The target was 2-amino-4-hydroxy-6-hydroxymethyldihydropteridine pyrophosphokinase from unclassified Flavobacteriales.

Target sequence: MHHICYVSVGSNMGNKILNCQTAFQHIGHLADIQDVSSFYHTEPWGYIDKSDYINVVLKLRTSITPHKLLHEFKKIEKLMGRSYSRSIGEYEARIIDLDILFFDNFIIDNDNLCIPHPRLYFRNFVLKPLSEIAPGLICPLKNKSILKILEDSSDDSVVNLYTH

Starting minibinder sequence: GEEEREEHKKILKIAKEHYERYLKELIESGGEPYTRFELELLLKAVGNLKTEEPEVANFMKDNLEAMEKRIRELLEEYQ

Folding the sequences together gives this model.
Amino acid sequence: MHHICYVSVGSNMGNKILNCQTAFQHIGHLADIQDVSSFYHTEPWGYIDKSDYINVVLKLRTSITPHKLLHEFKKIEKLMGRSYSRSIGEYEARIIDLDILFFDNFIIDNDNLCIPHPRLYFRNFVLKPLSEIAPGLICPLKNKSILKILEDSSDDSVVNLYTH
Amino acid sequence: GEEEREEHKKILKIAKEHYERYLKELIESGGEPYTRFELELLLKAVGNLKTEEPEVANFMKDNLEAMEKRIRELLEEYQ
């Protein structure tokens, strides 16, 4: 049985594009990557926030369960963090964030896993790349398309396409 | 309704712009920022679109053909 899943990949540390590209390779062992958004960057909110994020959204086809996918994502995050920490002589670096946004039309709400992702509605850095590849996707909780959710978003953050 | 028709037009436009952006980058950059893995993934994505969303694929048929051609050219350079 094959499932369609949308996932967010983000990085705010090191070579952020390379981190995302490395994560794609790891994810490719778990799932068939069906589409990839452009990369987006979030401008600092004022000059107080010094951390620039790069975000990208993937469409995946997978035969594994949502819980198994989450477990594998946590392993990738830890693996990439340990690899980076060794290269600079530090510990506990978190250089990549992997989030499950949607998994089929499932609604899951328990202590370990919430699908659709509970914060996606408030995050233009998720909604913009997601709407690029899945503007017509209907959120099972909101009964609205992703495009409509983005248009209704109250997030003031400035999120733009990252150009090479 | 009219609202649903307008949203559908926006959705098609967004999908077209998504693939036009990739095509533009593939031509202008000479493919340098894309790894072999990413090029193969993009080619697969175009194929999947044709199969799973034929209305969308037909709407942008010329763009998808150009994109496939350019990706295959770049992949040959990796060999």
């Amino acid at each position: 049985m094959h499932h369609i899943c949308y996932v967010s990949v983000g990085s705010n540390m090191g070579n952020k594009i390379l981190n995302c590209q490395t994560a794609f390779q790891h994810i490719g062992h778990l799932a068939d990557i069906q589409d990839v958004s452009s990369f987006y960057h979030t401008e600092p909110w004022g000059y107080i926030d010094k951390s620039d994020y790069i975000n990208v959204v993937l469409k995946l086809r997978t035969s594994i369960t949502p819980h198994k996918l989450l477990h594998e994502f946590k392993k990738i995050e830890k693996l990439m963090g340990r690899s980076y920490s060794r290269s600079i002589g530090e510990y506990e670096a978190r250089i990549i964030d992997l989030d499950i946004l949607f998994f089929d039309n499932f609604i899951i709400d328990n202590d370990n896993l919430c699908i659709p992702h509970p914060r996606l509605y408030f995050r233009n850095f998720v909604l913009k790349p997601l709407s690029e590849i899945a503007p017509g996707l209907i959120c099972p909780l909101k009964n609205k398309s992703i495009l409509k959710i983005l248009e209704d978003s109250s997030d003031d953050s400035v999120v733009n396409l990252y150009t090479h | 309704g009219e609202e649903e028709r307008e949203e559908h037009k926006k959705i098609l436009k967004i999908a077209k712009e998504h693939y036009e952006r990739y095509l533009k980058e593939l031509i202008e950059s000479g493919g340098e920022p894309y790894t072999r893995f990413e090029l193969e993934l993009l080619l697969k994505a175009v194929g999947n679109l044709k199969t799973e969303e034929p209305e969308v694929a037909n709407f942008m048929k010329d763009n998808l053909e150009a994109m496939e051609k350019r990706i295959r050219e770049l992949l040959e350079e990796y060999q």

All structures and outcomes described here were predicted by computation, and none was verified by measurement.

The first trial substituted E to A at position 25 of the binder and was predicted to be neutral. E25, in helix 1, had only grazed target H164, and alanine made no lasting contact, which suggested that the glutamate contributed little. The starting design remained the parent sequence, the best design so far and the basis for the next comparison.

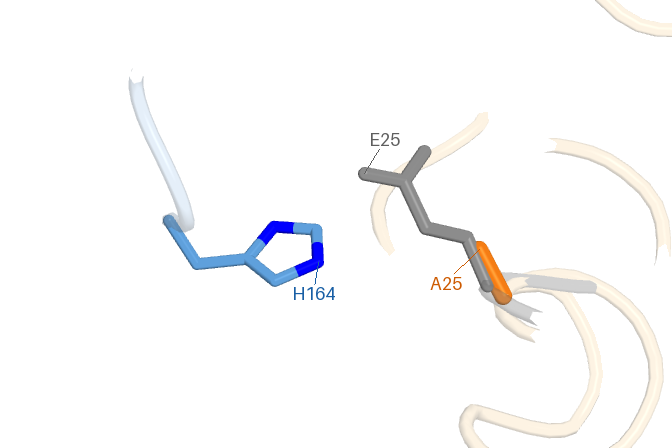
E to A at position 25 is shown near target H164, with the old side chain in gray, the new one in orange and the target residue in blue. These views use one predicted model apiece and draw its polar contacts as dashes; the text counts only contacts that most of the models share.

Trial 2 combined P to G at position 33, T to S at position 35 and E to Q at position 53, and was also predicted to be neutral. Binder P33 had rested against target H164 and hydrogen bonded through its backbone to target Q21, whereas glycine only brushed Q21. Position 35 stayed free of the target, and binder Q53 scarcely reached target K59. The proline's contacts appeared dispensable, and the parent sequence was kept.

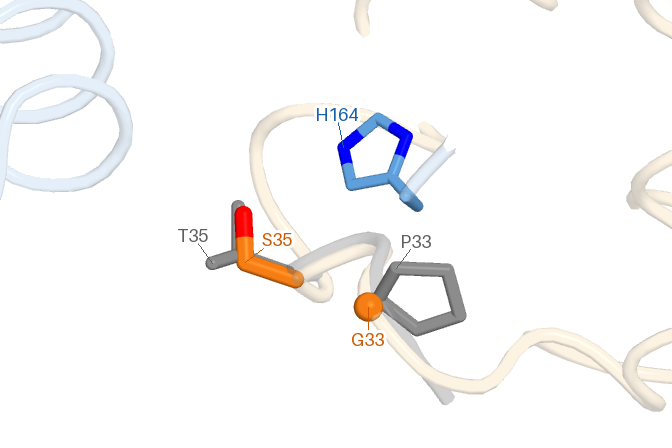
P to G at position 33 and T to S at position 35 are shown with target H164.

In trial 3, H to R at position 18 was predicted to be strongly beneficial. In helix 1, the histidine had hydrogen bonded to target D35 and E132. Arginine formed salt bridges with both, kept the packing against target E132 and I133, and added a hydrogen bond to the backbone of target V36. Its reach and positive charge probably suited this acidic site better than a shorter, mostly uncharged histidine. Binder Y19 lost its bond to target D35, while binder Y22 and N48 gained bonds to target E132 and the Q34 backbone, respectively. This variant became the parent sequence.

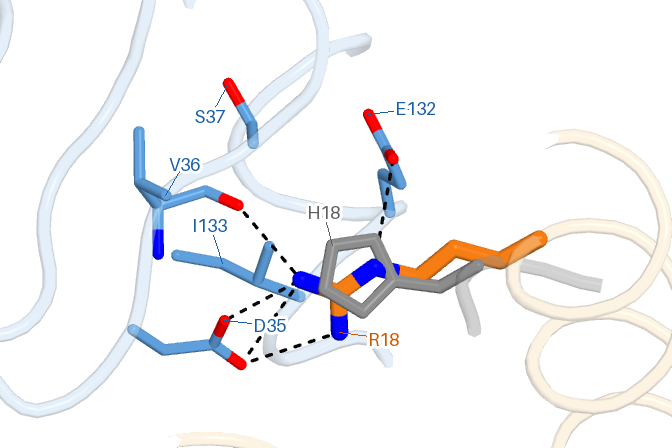
H to R at position 18 is shown among target D35, V36, S37, E132 and I133.

Trial 4, N to D at position 48, was predicted to be strongly deleterious and was discarded. The asparagine, in helix 2, had hydrogen bonded to the backbone and side chain of target Q34. The variant could not be placed reliably on the target, so its contacts were unknown. Aspartate lacks the amide's hydrogen bond donor, however, and its charge may have been unwelcome near target D32 and D35.

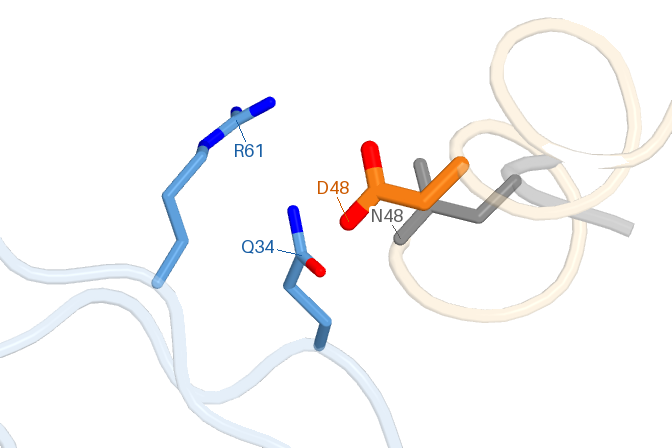
N to D at position 48 is shown with target Q34 and R61.

Trial 5 paired F to W at position 37 with E to R at position 38, a combination predicted to be beneficial. Tryptophan retained the packing against target F24 and I33 but not Q25. Arginine gave up the glutamate's hydrogen bond to target Q21 and lay against target V36. Further along helix 2, binder L41 extended its packing to target Q34 and D35, and binder K44 bonded to the backbone of target I33. A closer fit along this target strand may have explained the gain, although neither substitution could be credited alone. Both were carried forward.

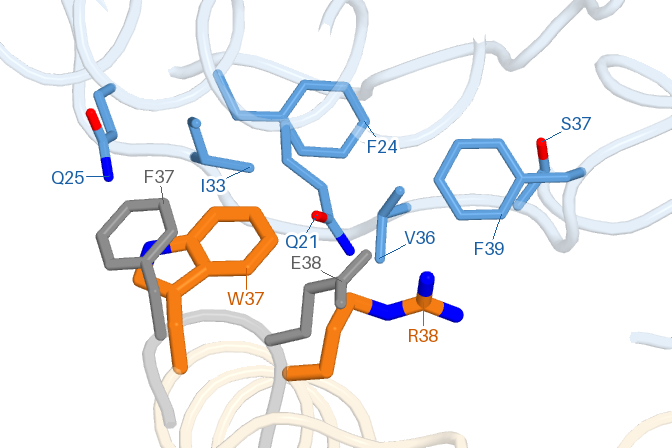
F to W at position 37 and E to R at position 38 are shown with target residues including Q21, F24, I33 and V36.

Trial 6 introduced L to V at position 23, E to Q at position 53 and E to K at position 65, and the predicted effect was deleterious. None of these positions steadily touched the target before or after, so the contacts did not explain the result. The set was not retained.

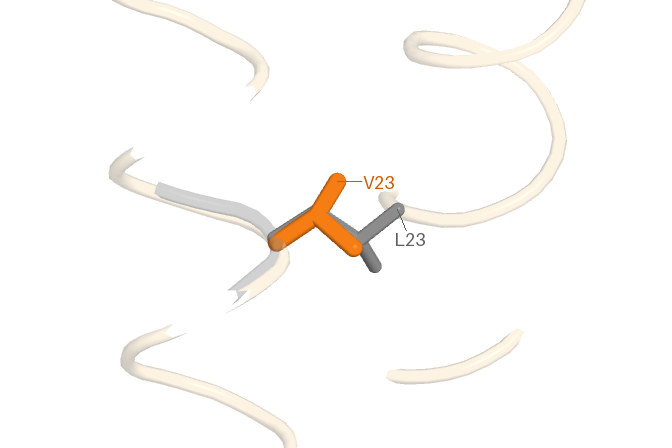
L to V at position 23 is shown, with no target residue close enough to be drawn.

In trial 7, K to R at position 44, N to T at position 48 and E to Y at position 52 were together predicted to be strongly deleterious. Despite its similar charge, arginine reproduced neither the lysine's salt bridge to target D32 nor its bond to the target I33 backbone. The shorter threonine lost the bond to target Q34, and the uncharged tyrosine lost the salt bridge to target K59. This polar stretch of helix 2 seemed important collectively, and the parent sequence stood.

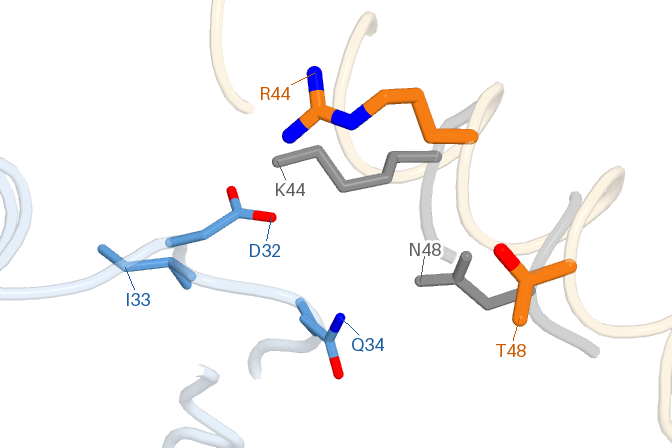
K to R at position 44 and N to T at position 48 are shown beside target D32, I33 and Q34.

Trial 8, comprising E to D at position 2 and A to K at position 66, was predicted to be neutral. Consistent with this, neither the helix 1 site nor the helix 3 site engaged the target in either form. The parent sequence was unchanged.

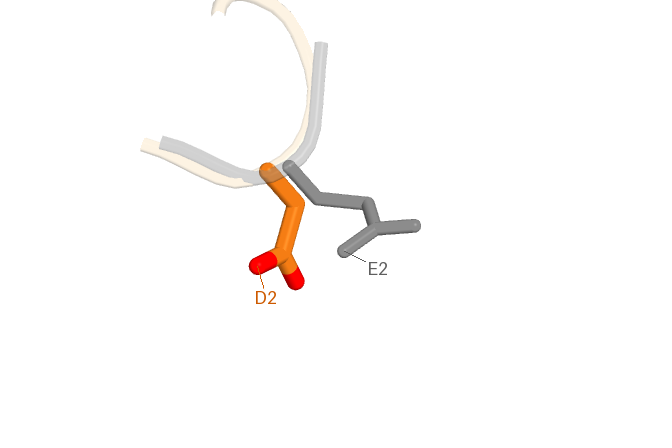
E to D at position 2 is shown, with no target residue near enough to appear.

Trial 9 combined R to K at position 5, R to H at position 18 and T to S at position 35, and was predicted to be deleterious. Histidine again offered hydrogen bonds to target D35 and E132 in place of salt bridges, and binder Y22 lost its bond to E132. Positions 5 and 35 had little or no target contact. Given trial 3, the reversion at position 18 was the likeliest cause, and the variant was dropped.

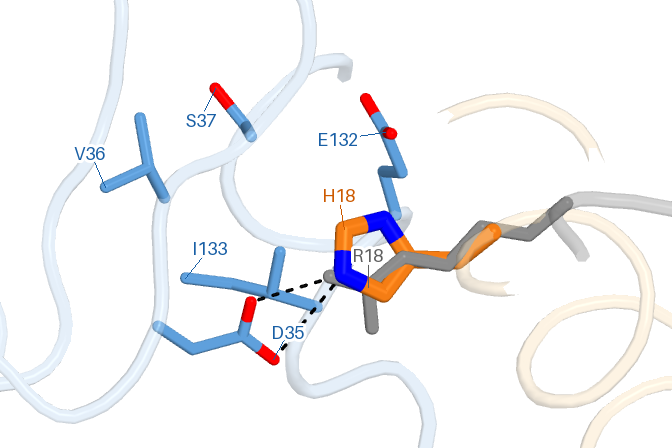
R to H at position 18 is shown among target D35, V36, S37, E132 and I133.

For trial 10, E to D at position 32, R to Q at position 38 and R to K at position 72 were jointly predicted to be deleterious. Glutamine left target V36 and only skimmed target Q21, while binder L41 lost contact with target D35. The other substituted positions made no stable target contact, which pointed to position 38 without isolating it. None of the substitutions was kept.

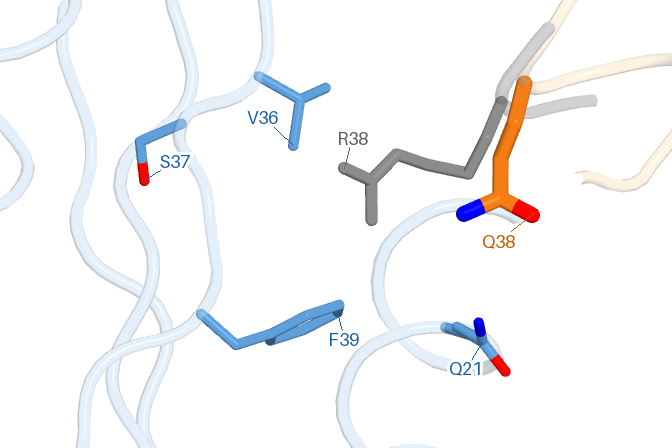
R to Q at position 38 is shown with target Q21, V36, S37 and F39.

Trial 11 joined L to V at position 41 with E to P at position 52, and the pair was predicted to be strongly deleterious. Leucine had spanned target I33 through V36, whereas the shorter valine reached only D35 and V36. Proline removed the salt bridge to target K59 and may have distorted the end of helix 2, where binder N48 also lost its bond to target Q34. Either substitution could have been responsible, and both were rejected.

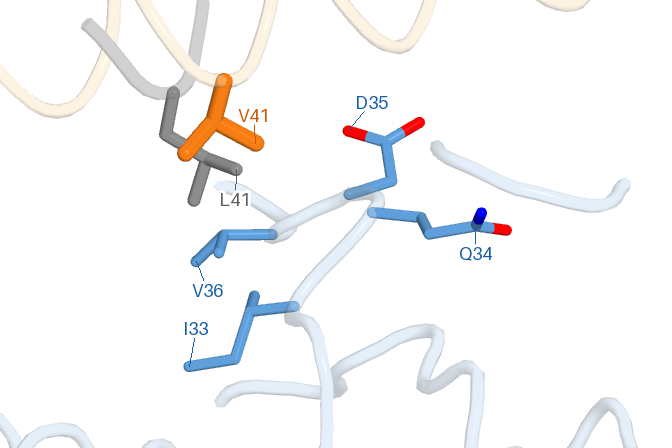
L to V at position 41 is shown against target I33, Q34, D35 and V36.

Trial 12 repeated N to D at position 48, now in the parent sequence carrying W37 and R38, and was predicted to be deleterious. The bond to target Q34 disappeared, as did the links from binder K44 to target D32 and I33. The penalty was smaller than in trial 4, but again suggested that a neutral amide suited this acidic strand better than a carboxylate. N48 was retained.

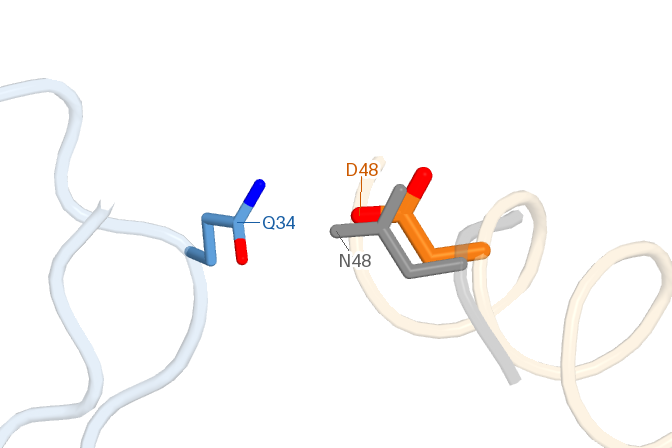
N to D at position 48 is shown beside target Q34.

In trial 13, Y to A at position 22 with R to Q at position 38 was predicted to be deleterious. Alanine could not replace the tyrosine's hydrogen bond to target E132, glutamine again lost target V36, and binder R21 lost its bond to target S38. Because Q38 had also featured in trial 10, the cost of removing the tyrosine itself remained uncertain. The parent sequence was kept.

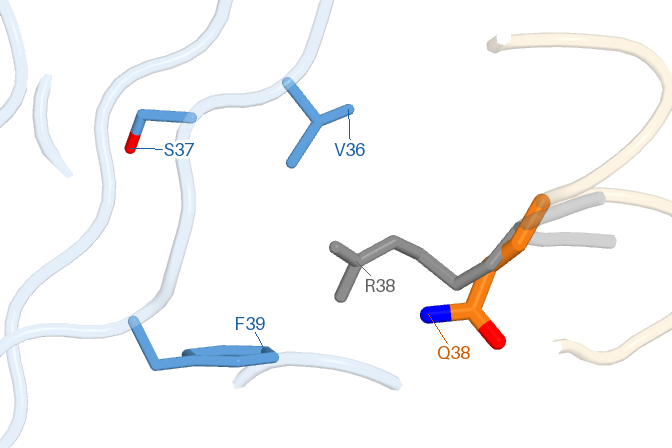
R to Q at position 38 is shown with target V36, S37 and F39.

Trial 14 substituted E to L at position 7 and L to Y at position 41, with a strongly deleterious predicted effect. Binder L7 packed against target S145 and L147 but lacked the glutamate's hydrogen bond to S145. Binder Y41 touched only target I33, and binder K44 and N48 lost their hydrogen bonds to the same strand. Together with trial 11, this suggested that leucine fitted better than a smaller or bulkier residue, although position 41 was never changed alone. The variant was set aside.

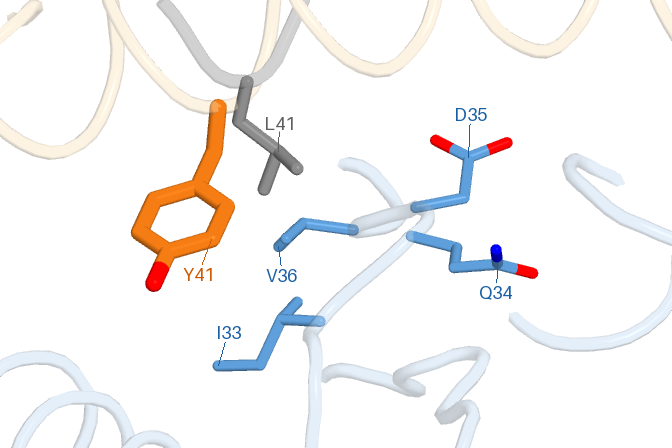
L to Y at position 41 is shown against target I33, Q34, D35 and V36.

Trial 15 brought together E to F at position 7, I to A at position 14 and W to F at position 37, and was predicted to be deleterious. Binder F7 exchanged the hydrogen bond to target S145 for packing against target G136 and S145. Alanine lost most of the isoleucine's contact with target P135 and L147, and binder F37 kept target F24 but not I33. Binder R18 also lost its salt bridge to target E132. The penalty could not be assigned to one substitution, and none was adopted.

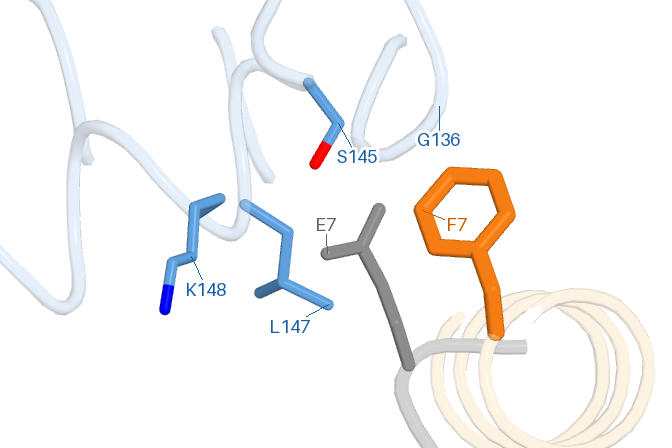
E to F at position 7 is shown with target G136, S145, L147 and K148.

In trial 16, V to A at position 46, E to Q at position 53 and E to K at position 55 were predicted to be beneficial as a group. Binder Q53, in the loop after helix 2, newly packed against target G136 and hydrogen bonded to its backbone, while positions 46 and 55 remained without steady contacts. Binder Y22 gained bonds to the backbone of target V36 and S38, and binder I14 shifted from target P135 and L147 to E132. Q53 had not engaged G136 in trials 2 or 6, so its contact probably depended on the surrounding sequence. This variant became the parent sequence.

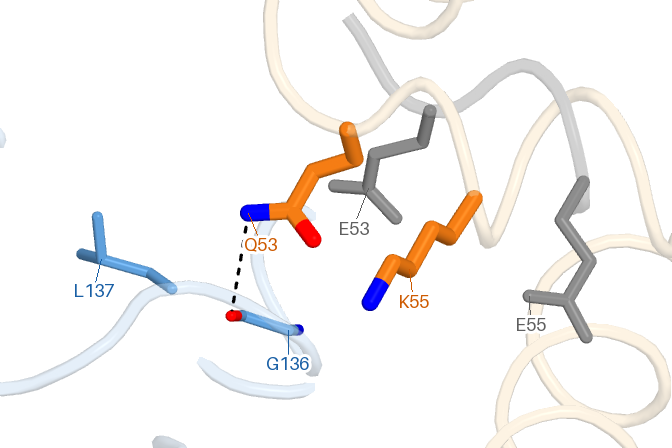
E to Q at position 53 and E to K at position 55 are shown near target G136 and L137, with the old binder laid onto the new pose.

Trial 17, R to V at position 38, was predicted to be strongly deleterious and was not retained. Valine packed against target Q21 and F24 instead of V36. Binder Y34 lost its own contacts with Q21 and F24, and binder W37 lost target V36. The short, branched side chain may therefore have changed how this end of helix 2 sat on the target.

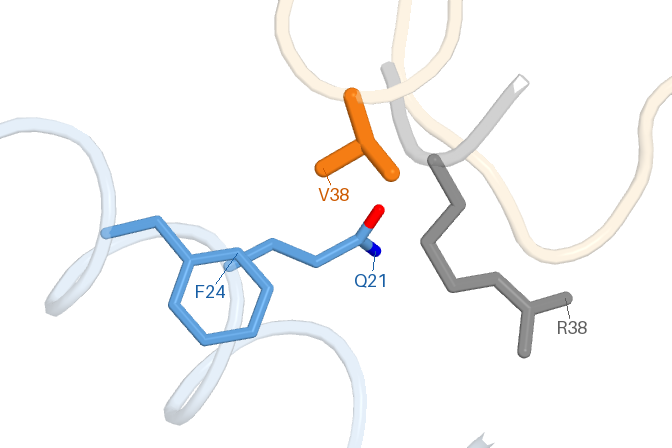
R to V at position 38 is shown near target Q21 and F24, with the old binder laid onto the new pose.

The best design overall came from trial 16 and was predicted to be a large improvement on the start, carrying R18, W37, R38, A46, Q53 and K55.

Final sequence: GEEEREEHKKILKIAKERYERYLKELIESGGEPYTRWRLELLLKAAGNLKTEQPKVANFMKDNLEAMEKRIRELLEEYQ

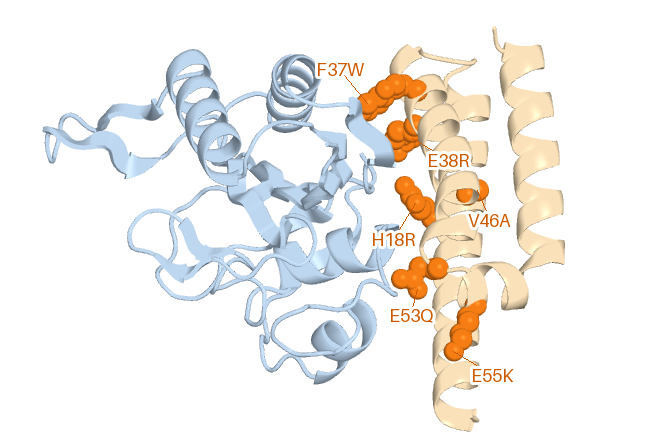
The whole final complex is shown with the target in pale blue, the binder in pale orange and the side chains that differ from the start as orange spheres.

The predictions favored a binder that engaged the target from D32 to S38 and around E132. The clearest preference was for a long, positively charged arginine at binder position 18, bridging target D35 and E132, with binder R21 and Y22 adding polar contacts nearby. Earlier in helix 1, binder E7 bonded to target S145, K10 paired with target E151, and I11 and I14 supplied packing, although none was tested alone.

On helix 2, the favored binder had a large aromatic residue at position 37 against target F24 and I33, arginine at 38 against target V36, and leucine at 41 across the strand. Beyond these, it had lysine at 44 for target D32, a neutral amide at 48 for target Q34 and an acid at 52 for target K59, followed by a loop glutamine at 53 that could reach target G136. The predictions argued most directly against histidine at 18, valine at 38 and aspartate at 48. Combined substitutions also weighed against glutamine at 38, resizing the leucine at 41 and replacing the polar residues at 44, 48 and 52 together.